A nanobody against a Streptomyces acyl carrier protein

A serine at the start of a helix is the landmark of this site on the target, an acyl carrier protein from Streptomyces. In this family, that serine normally bears the phosphopantetheine arm that holds acyl chains. All structures and binding effects here are computed estimates that would need confirming by experiment.

Target sequence: MTTVLDRVTQILVSHLGVDEGQVTPDTGFKELGMDSLDLVEIIIRFEEEFASEADSGDEFEITDDQARKITTVDDAVTYLKSRGIQDR

Starting nanobody: QVQLQESGGGLVQTGGSLRLSCKASGRLFVFYAMAWSRQAPGKQREFVASINWDDDSTYYSGSVKGRFTVSRDNAKETVYLQMNDLKPEDSAVYYCAAALSDDLVRSDDQLDYWGRGTQVTVSS

This is the structural model for those sequences.
């Protein structure tokens, strides 16, 4: 029932203090007012939230190349699912 | 947090060239604005150049514009300062610096992380 999109949305709502209705799959992180510090913190929050579910043999880390490509909510969801993380 | 280590300083003749490197260590280098500043003995540290994180936009102080070029290689987590047409007044300790900032860096007070510096000496 709880989707990866739902969990990503709640991380953004919690971090930024925005309303859940402001967050859609097409919503860009810069559109939400995130600066580079916010982006770094959000990437780390994703790693923490999803570490136990990821397909990594080592610690789950989002690489610099992948982090640069995550610019919308849907980019984050798509990337996390590509790492073996599934809707619940 | 990021740690910064400069290299490439040395002695060079007036009119010569030198390339400085700054290796960053830490997570998510791609989100840091990077910069160079310098300090000559008895003088206030002065901003030299910066490069933005998201589009590689650059900014140069008037004293180095046209002679120096800042660039970055995200895969190597390294920022460079190519210094051409060097003058004795360019002699200084050169510092690498960084910040998590979307603003184009134009002054030292915008920078949060600093390296130890590397000495550049331009002989006449």
């Amino acid at each position: 029932m709880t989707t990866v999109l739902d969990r990503v949305t709640q991380i953004l709502v919690s971090h930024l203090g925005v309303d859940e209705g402001q967050v859609t799959p097409d919503t860009g992180f810069k559109e939400l007012g995130m600066d580079s510090l916010d982006l770094v913190e959000i990437i780390i929050r994703f790693e923490e939230e999803f570490a136990s579910e990821a397909d990594s043999g080592d610690e789950f880390e989002i690489t610099d190349d992948q982090a640069r490509k995550i610019t919308t909510v849907d980019d984050a969801v798509t990337y996390l699912k590509s790492r073996g993380i599934q809707d619940r | 947090q990021v740690q910064l280590q400069e290299s490439g300083g040395g002695l060079v003749q007036t009119g010569g060239s030198l390339r400085l490197s700054c290796k960053a260590s830490g997570r998510l280098f791609v989100f840091y604005a990077m910069a160079w500043s310098r300090q000559a003995p008895g003088k206030q540290r002065e901003f030299v150049a910066s490069i933005n994180w998201d589009d590689d936009s650059t900014y140069y102080s008037g004293s180095v514009k046209g002679r120096f070029t800042v660039s970055r290689d995200n895969a190597k987590e390294t920022v460079y300062l190519q210094m051409n047409d060097l003058k004795p007044e360019d002699s200084a300790v050169y510092y690498c610096a960084a910040a998590l900032s979307d603003d184009l860096v134009r002054s030292d007070d915008q920078l949060d992380y600093w390296g130890r510096g590397t000495q550049v000496t331009v002989s006449s």

Residues are numbered sequentially along each chain, not by an antibody scheme. The serine, target S36, adjoins a nonpolar patch of L37, L39, V40, I43 and A67, bordered by acidic residues and by K30 and R68. The nanobody meets this surface with all three binding loops, CDR1 to CDR3. Mutations are always in the nanobody, and each design is made from and compared with the parent sequence, the best one so far.

1. A99V enlarges a CDR3 alanine that has no steady contact with the target. The predicted effect on binding is favorable, and A99V joins the parent sequence. The valine makes no lasting contact either, and neighboring L100 stops touching target S36. The contacts do not explain the gain, though a branched side chain might brace the loop.

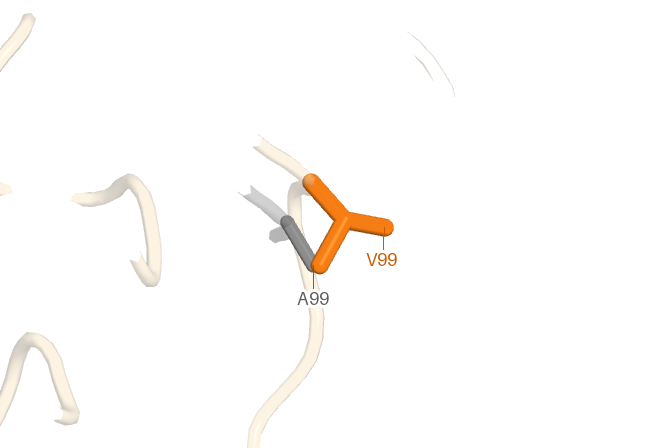
A99V, with the old side chain gray and the new one orange; target residues, blue in close-ups, are too distant to be drawn here. Here and below, any dashes link polar atoms that lie close in one sampled model; the text counts only contacts that most of the models share.

2. L28N+D102K alters two loops. In CDR1, L28 rests against target V40 and I43, and its backbone hydrogen-bonds to D64. In CDR3, D102 touches target D35 and hydrogen-bonds to the S36 backbone. The variant is predicted to bind far worse and is discarded. It has no reliable placement on the target, perhaps because a nonpolar contact and a hydrogen-bond acceptor are removed together.

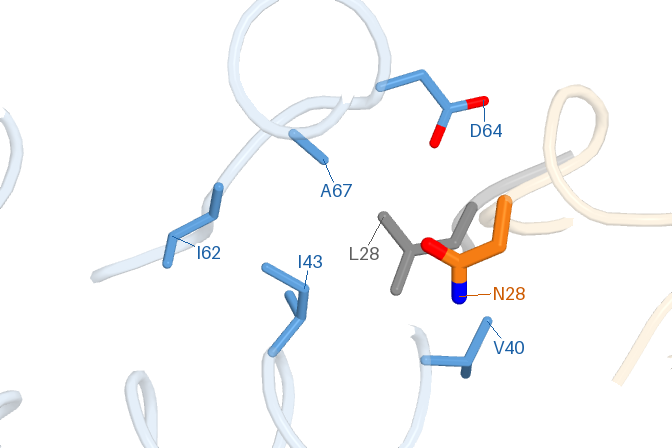
L28N, with target V40, I43, I62, D64 and A67.

3. S101N+R106T changes two CDR3 residues: S101, whose backbone hydrogen-bonds to target S36, and R106, which has no regular partner there. In simulations of the complex, the variant is predicted to bind about as favorably as the parent sequence, which is retained. N101 keeps the hydrogen bond, as a main-chain interaction often allows, and T106 remains uninvolved.

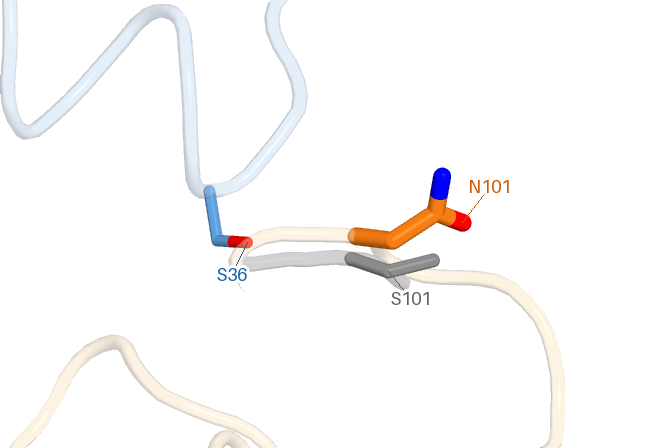
S101N, with target S36.

4. R27H+L100W replaces the CDR1 arginine that forms salt bridges with target E47 and E61 and hydrogen-bonds to the I62 backbone, along with the CDR3 leucine lying on target L37 and V40. Modeling suggests that the pair greatly loosens binding, and it is dropped. No dependable binding geometry emerges. Histidine, shorter and mostly uncharged, probably cannot bridge the glutamates, while tryptophan may be too bulky.

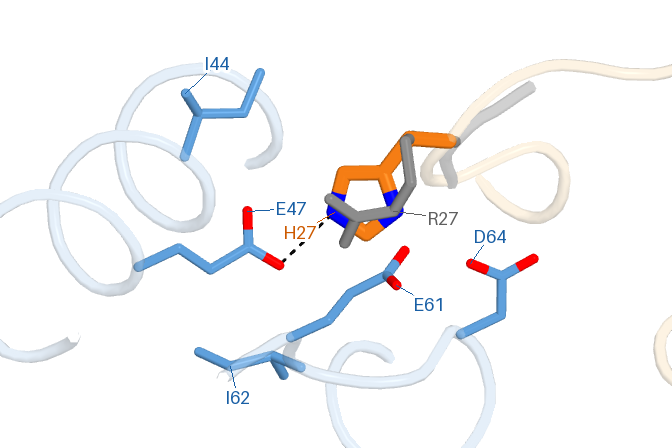
R27H, with target I44, E47, E61, I62 and D64.

5. L28A+L100M exchanges the leucines that share target V40, with L28 also reaching I43 and L100 reaching L37. Predicted binding falls sharply, so the parent sequence stands. The complex is too uncertain for new contacts to be read. Alanine may leave the patch uncovered, and flexible methionine may fit it less snugly than leucine.

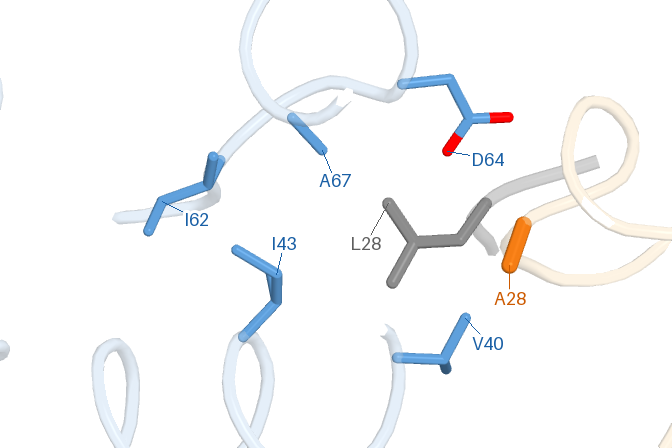
L28A, with target V40, I43, I62, D64 and A67.

6. F31H changes a CDR1 residue whose ring sits among target L39, V40 and A67 and whose backbone hydrogen-bonds to S36. The computed effect on binding is severely detrimental, and the mutation is rejected. The nanobody can no longer be positioned with confidence. Here the loss belongs to a single mutation, and because histidine is also aromatic, it suggests that phenylalanine's size and nonpolar character matter.

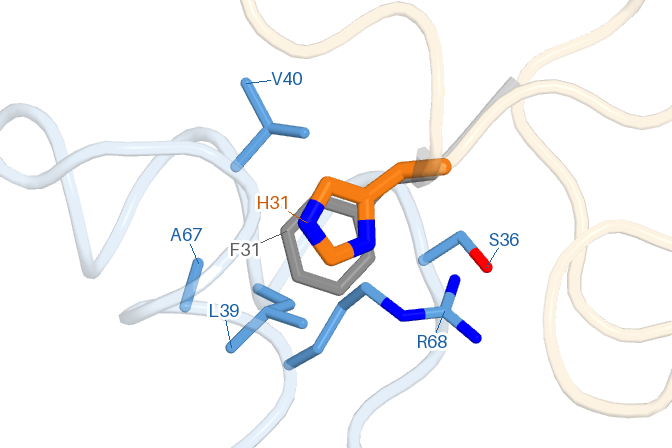
F31H, with target S36, L39, V40, A67 and R68.

7. R27V+L100E substitutes the arginine paired with target E47 and E61 and the leucine covering target L37 and V40. The variant is expected to bind much worse and is not kept. Its orientation on the target is unresolved. Valine cannot form salt bridges, and burying a glutamate against nonpolar side chains is costly, so either could be responsible.

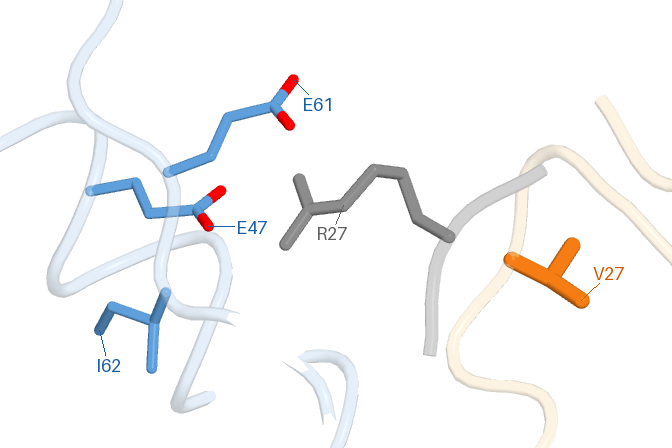
R27V, overlaid on the parent's pose, with target E47, E61 and I62.

8. D109S removes a charge from a CDR3 position with no persistent target contact. In the modeled complex, the variant binds about as well as the parent sequence and is not adopted. The serine also finds no partner, suggesting that this charge matters little even opposite an acidic target.

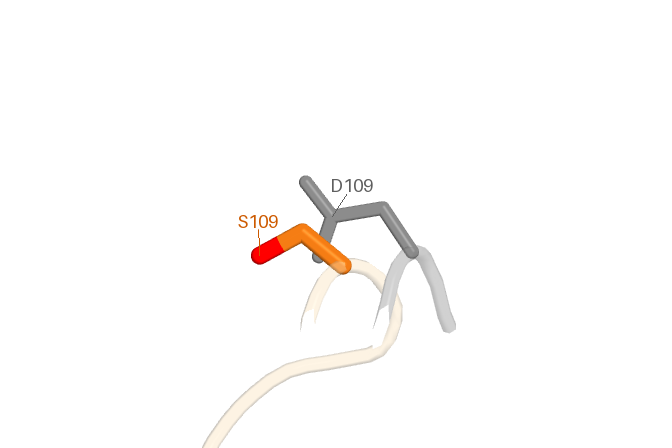
D109S, with no target residue near enough to be drawn.

9. R27D+V30H alters CDR1 where R27 pairs with target E47 and E61 and where V30 leans on target D64 and R68. Modeling indicates much looser binding, and the parent sequence is unchanged. No trustworthy arrangement of the two proteins results. The glutamates would probably repel an aspartate, although the histidine may add to the loss.

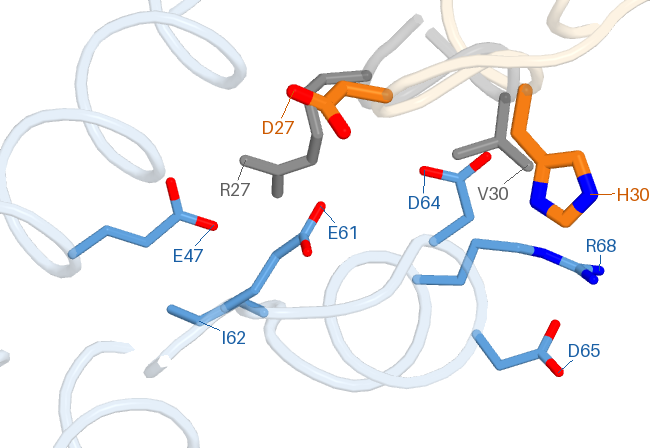
R27D+V30H, with target E47, E61, I62, D64, D65 and R68.

10. R27F+F31M replaces the same salt-bridging arginine and the ring set among target L39, V40 and A67. Computed binding drops steeply, and the design is set aside. Its contacts cannot be assigned reliably. Both new side chains are hydrophobic, but phenylalanine offers the glutamates no countercharge, and methionine may be a poor match for a space occupied by a flat ring.

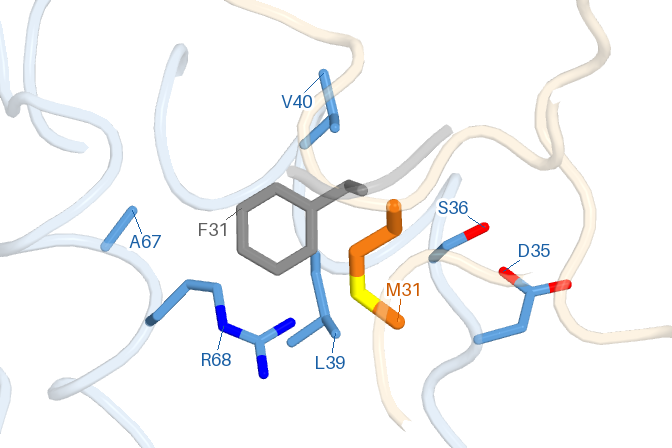
F31M, overlaid on the parent's pose, with target D35, S36, L39, V40, A67 and R68.

11. A33N+S101N changes a CDR1 alanine with no steady target contact and the CDR3 serine whose backbone bonds to target S36. The predicted effect is favorable, and both mutations enter the parent sequence. N33 makes no lasting contact and N101 preserves the bond, while nanobody W53 now touches target K30 and L100 regains target S36. The loops may have settled differently. The neutral result with S101N in design 3 points toward A33N, but neither mutation is tested alone.

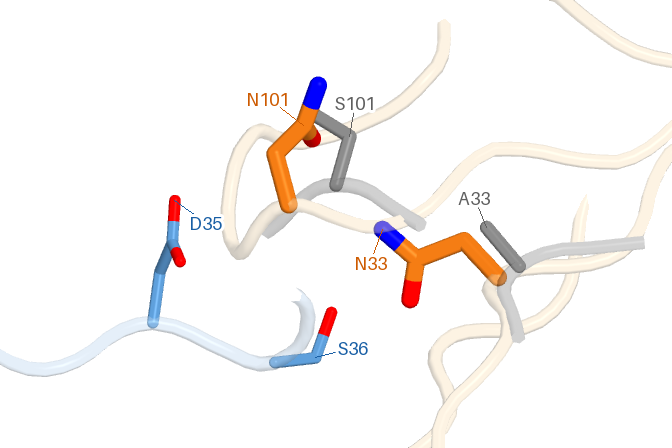
A33N+S101N, with target D35 and S36.

12. D109S is now made in the new parent sequence, where D109 still lacks a target partner. The variant is predicted to bind about equally and is not carried forward. S109 stays out of the interface. The backbone bonds from nanobody L28 and F29 to target D64 disappear, as does the contact of W53 with target K30, which suggests that these contribute little.

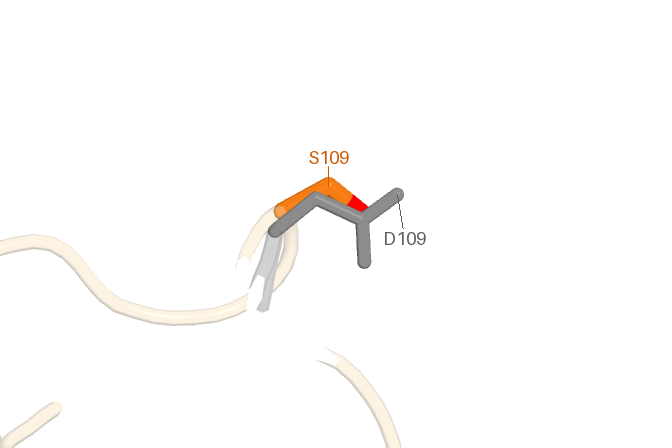
D109S, with no target residue within drawing range.

13. D54E+V105I slightly enlarges two side chains. In CDR2, D54 forms a salt bridge with target K30 and a backbone hydrogen bond to R68; in CDR3, V105 has no steady contact. The variant is predicted to bind more favorably, and it becomes the parent sequence. E54 keeps both interactions, and I105 remains uninvolved. Nanobody F31 gains contact with target R68, while W53 leaves target K30. Glutamate's reach may let the loops shift without breaking the salt bridge, though the two mutations cannot be separated.

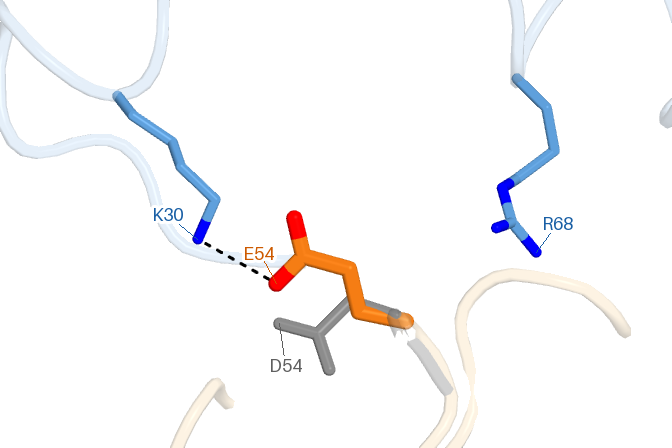
D54E, with target K30 and R68.

14. L28I+D102N changes the leucine on target V40 and I43 and the aspartate that touches target D35 and bonds to the S36 backbone. The modeled complex suggests looser binding, so neither mutation is kept. Both new residues retain those contacts, but nanobody R27 loses its salt bridge to target E61, and W53 no longer rests on target R68. Isoleucine's different branching may nudge CDR1, or the neutral amide may accept a weaker hydrogen bond.

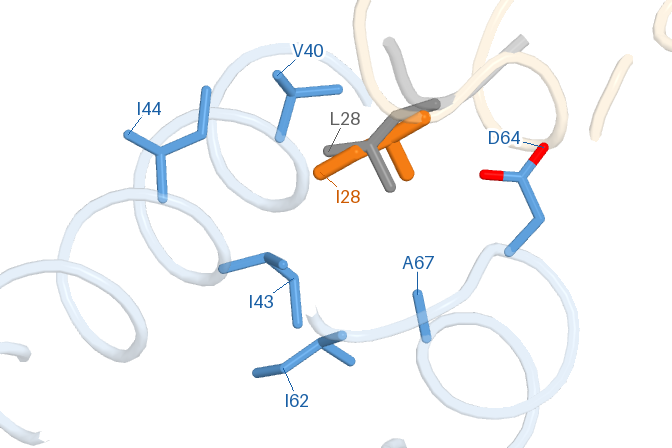
L28I, with target V40, I43, I44, I62, D64 and A67.

15. L28Y+D102R puts larger residues at the same positions, which face target V40 and I43, and D35 and S36, respectively. Predicted binding goes far down, and the parent sequence stays. Y28 touches target V40 and I44, leaving I43, and its backbone bonds to D64. R102 still meets target D35 but loses the S36 bond, and nanobody F31 and W53 no longer lie against target R68. Tyrosine may displace its loop, while arginine cannot replace a hydrogen-bond acceptor.

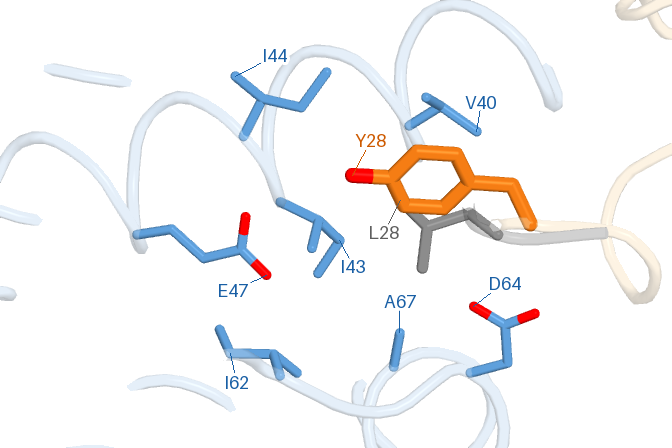
L28Y, with target V40, I43, I44, E47, I62, D64 and A67.

16. L28Q+L100G replaces the leucine on target V40 and I43 and the one on target S36, L37 and V40. The computed effect is strongly detrimental, and the design is discarded. No convincing bound arrangement is found. A polar amide and a missing side chain probably leave too little hydrophobic surface to cover the patch.

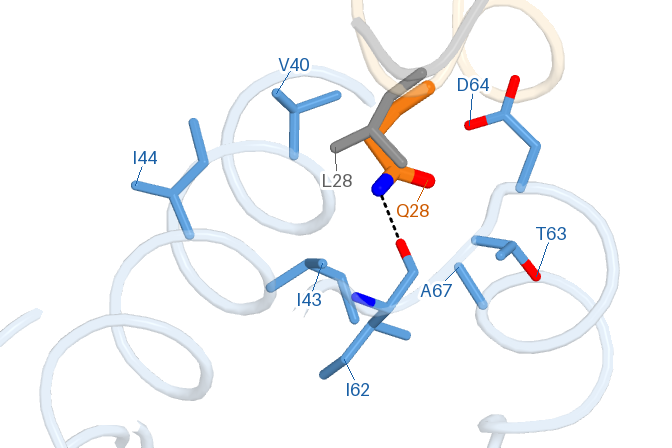
L28Q, with target V40, I43, I44, I62, T63, D64 and A67.

The best design overall is design 13, which carries A33N+D54E+A99V+S101N+V105I. It is predicted to bind far better than the starting nanobody, and its interface is modeled with confidence.

Final sequence: QVQLQESGGGLVQTGGSLRLSCKASGRLFVFYNMAWSRQAPGKQREFVASINWEDDSTYYSGSVKGRFTVSRDNAKETVYLQMNDLKPEDSAVYYCAAVLNDDLIRSDDQLDYWGRGTQVTVSS

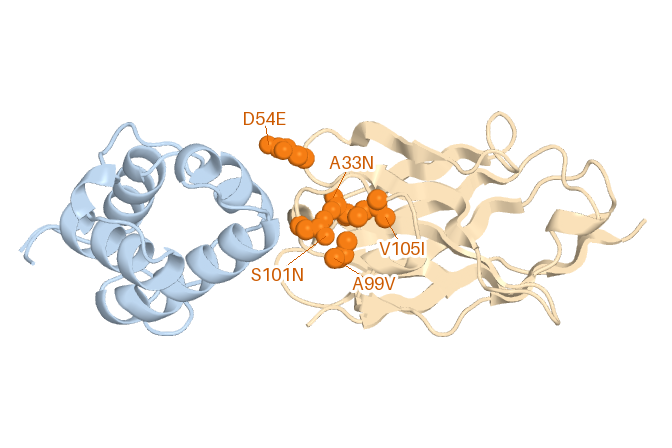
The final complex, with the target pale blue, the nanobody pale orange and side chains that differ from the start as orange spheres.

The predictions favor a binder that covers the patch around target V40 with well-fitted nonpolar side chains: phenylalanine at 31 and leucines at 28 and 100. The evidence is most direct for F31, since the leucines are only changed alongside other residues. Around this core, they favor arginine at 27 for target E47 and E61, an acidic residue at 54 for target K30, and aspartate at 102 for the backbone of target S36, despite the like charge of nearby D35. Nanobody V30 and W53 add packing, and position 101 contributes through its backbone, accepting serine or asparagine.

The predictions disfavor designs that put polar, much smaller or much bulkier residues in the core, remove the positive charge at 27, or remove the negative charge at 102. The modeled gains come from modest changes beside or away from the core that leave its side chains in place.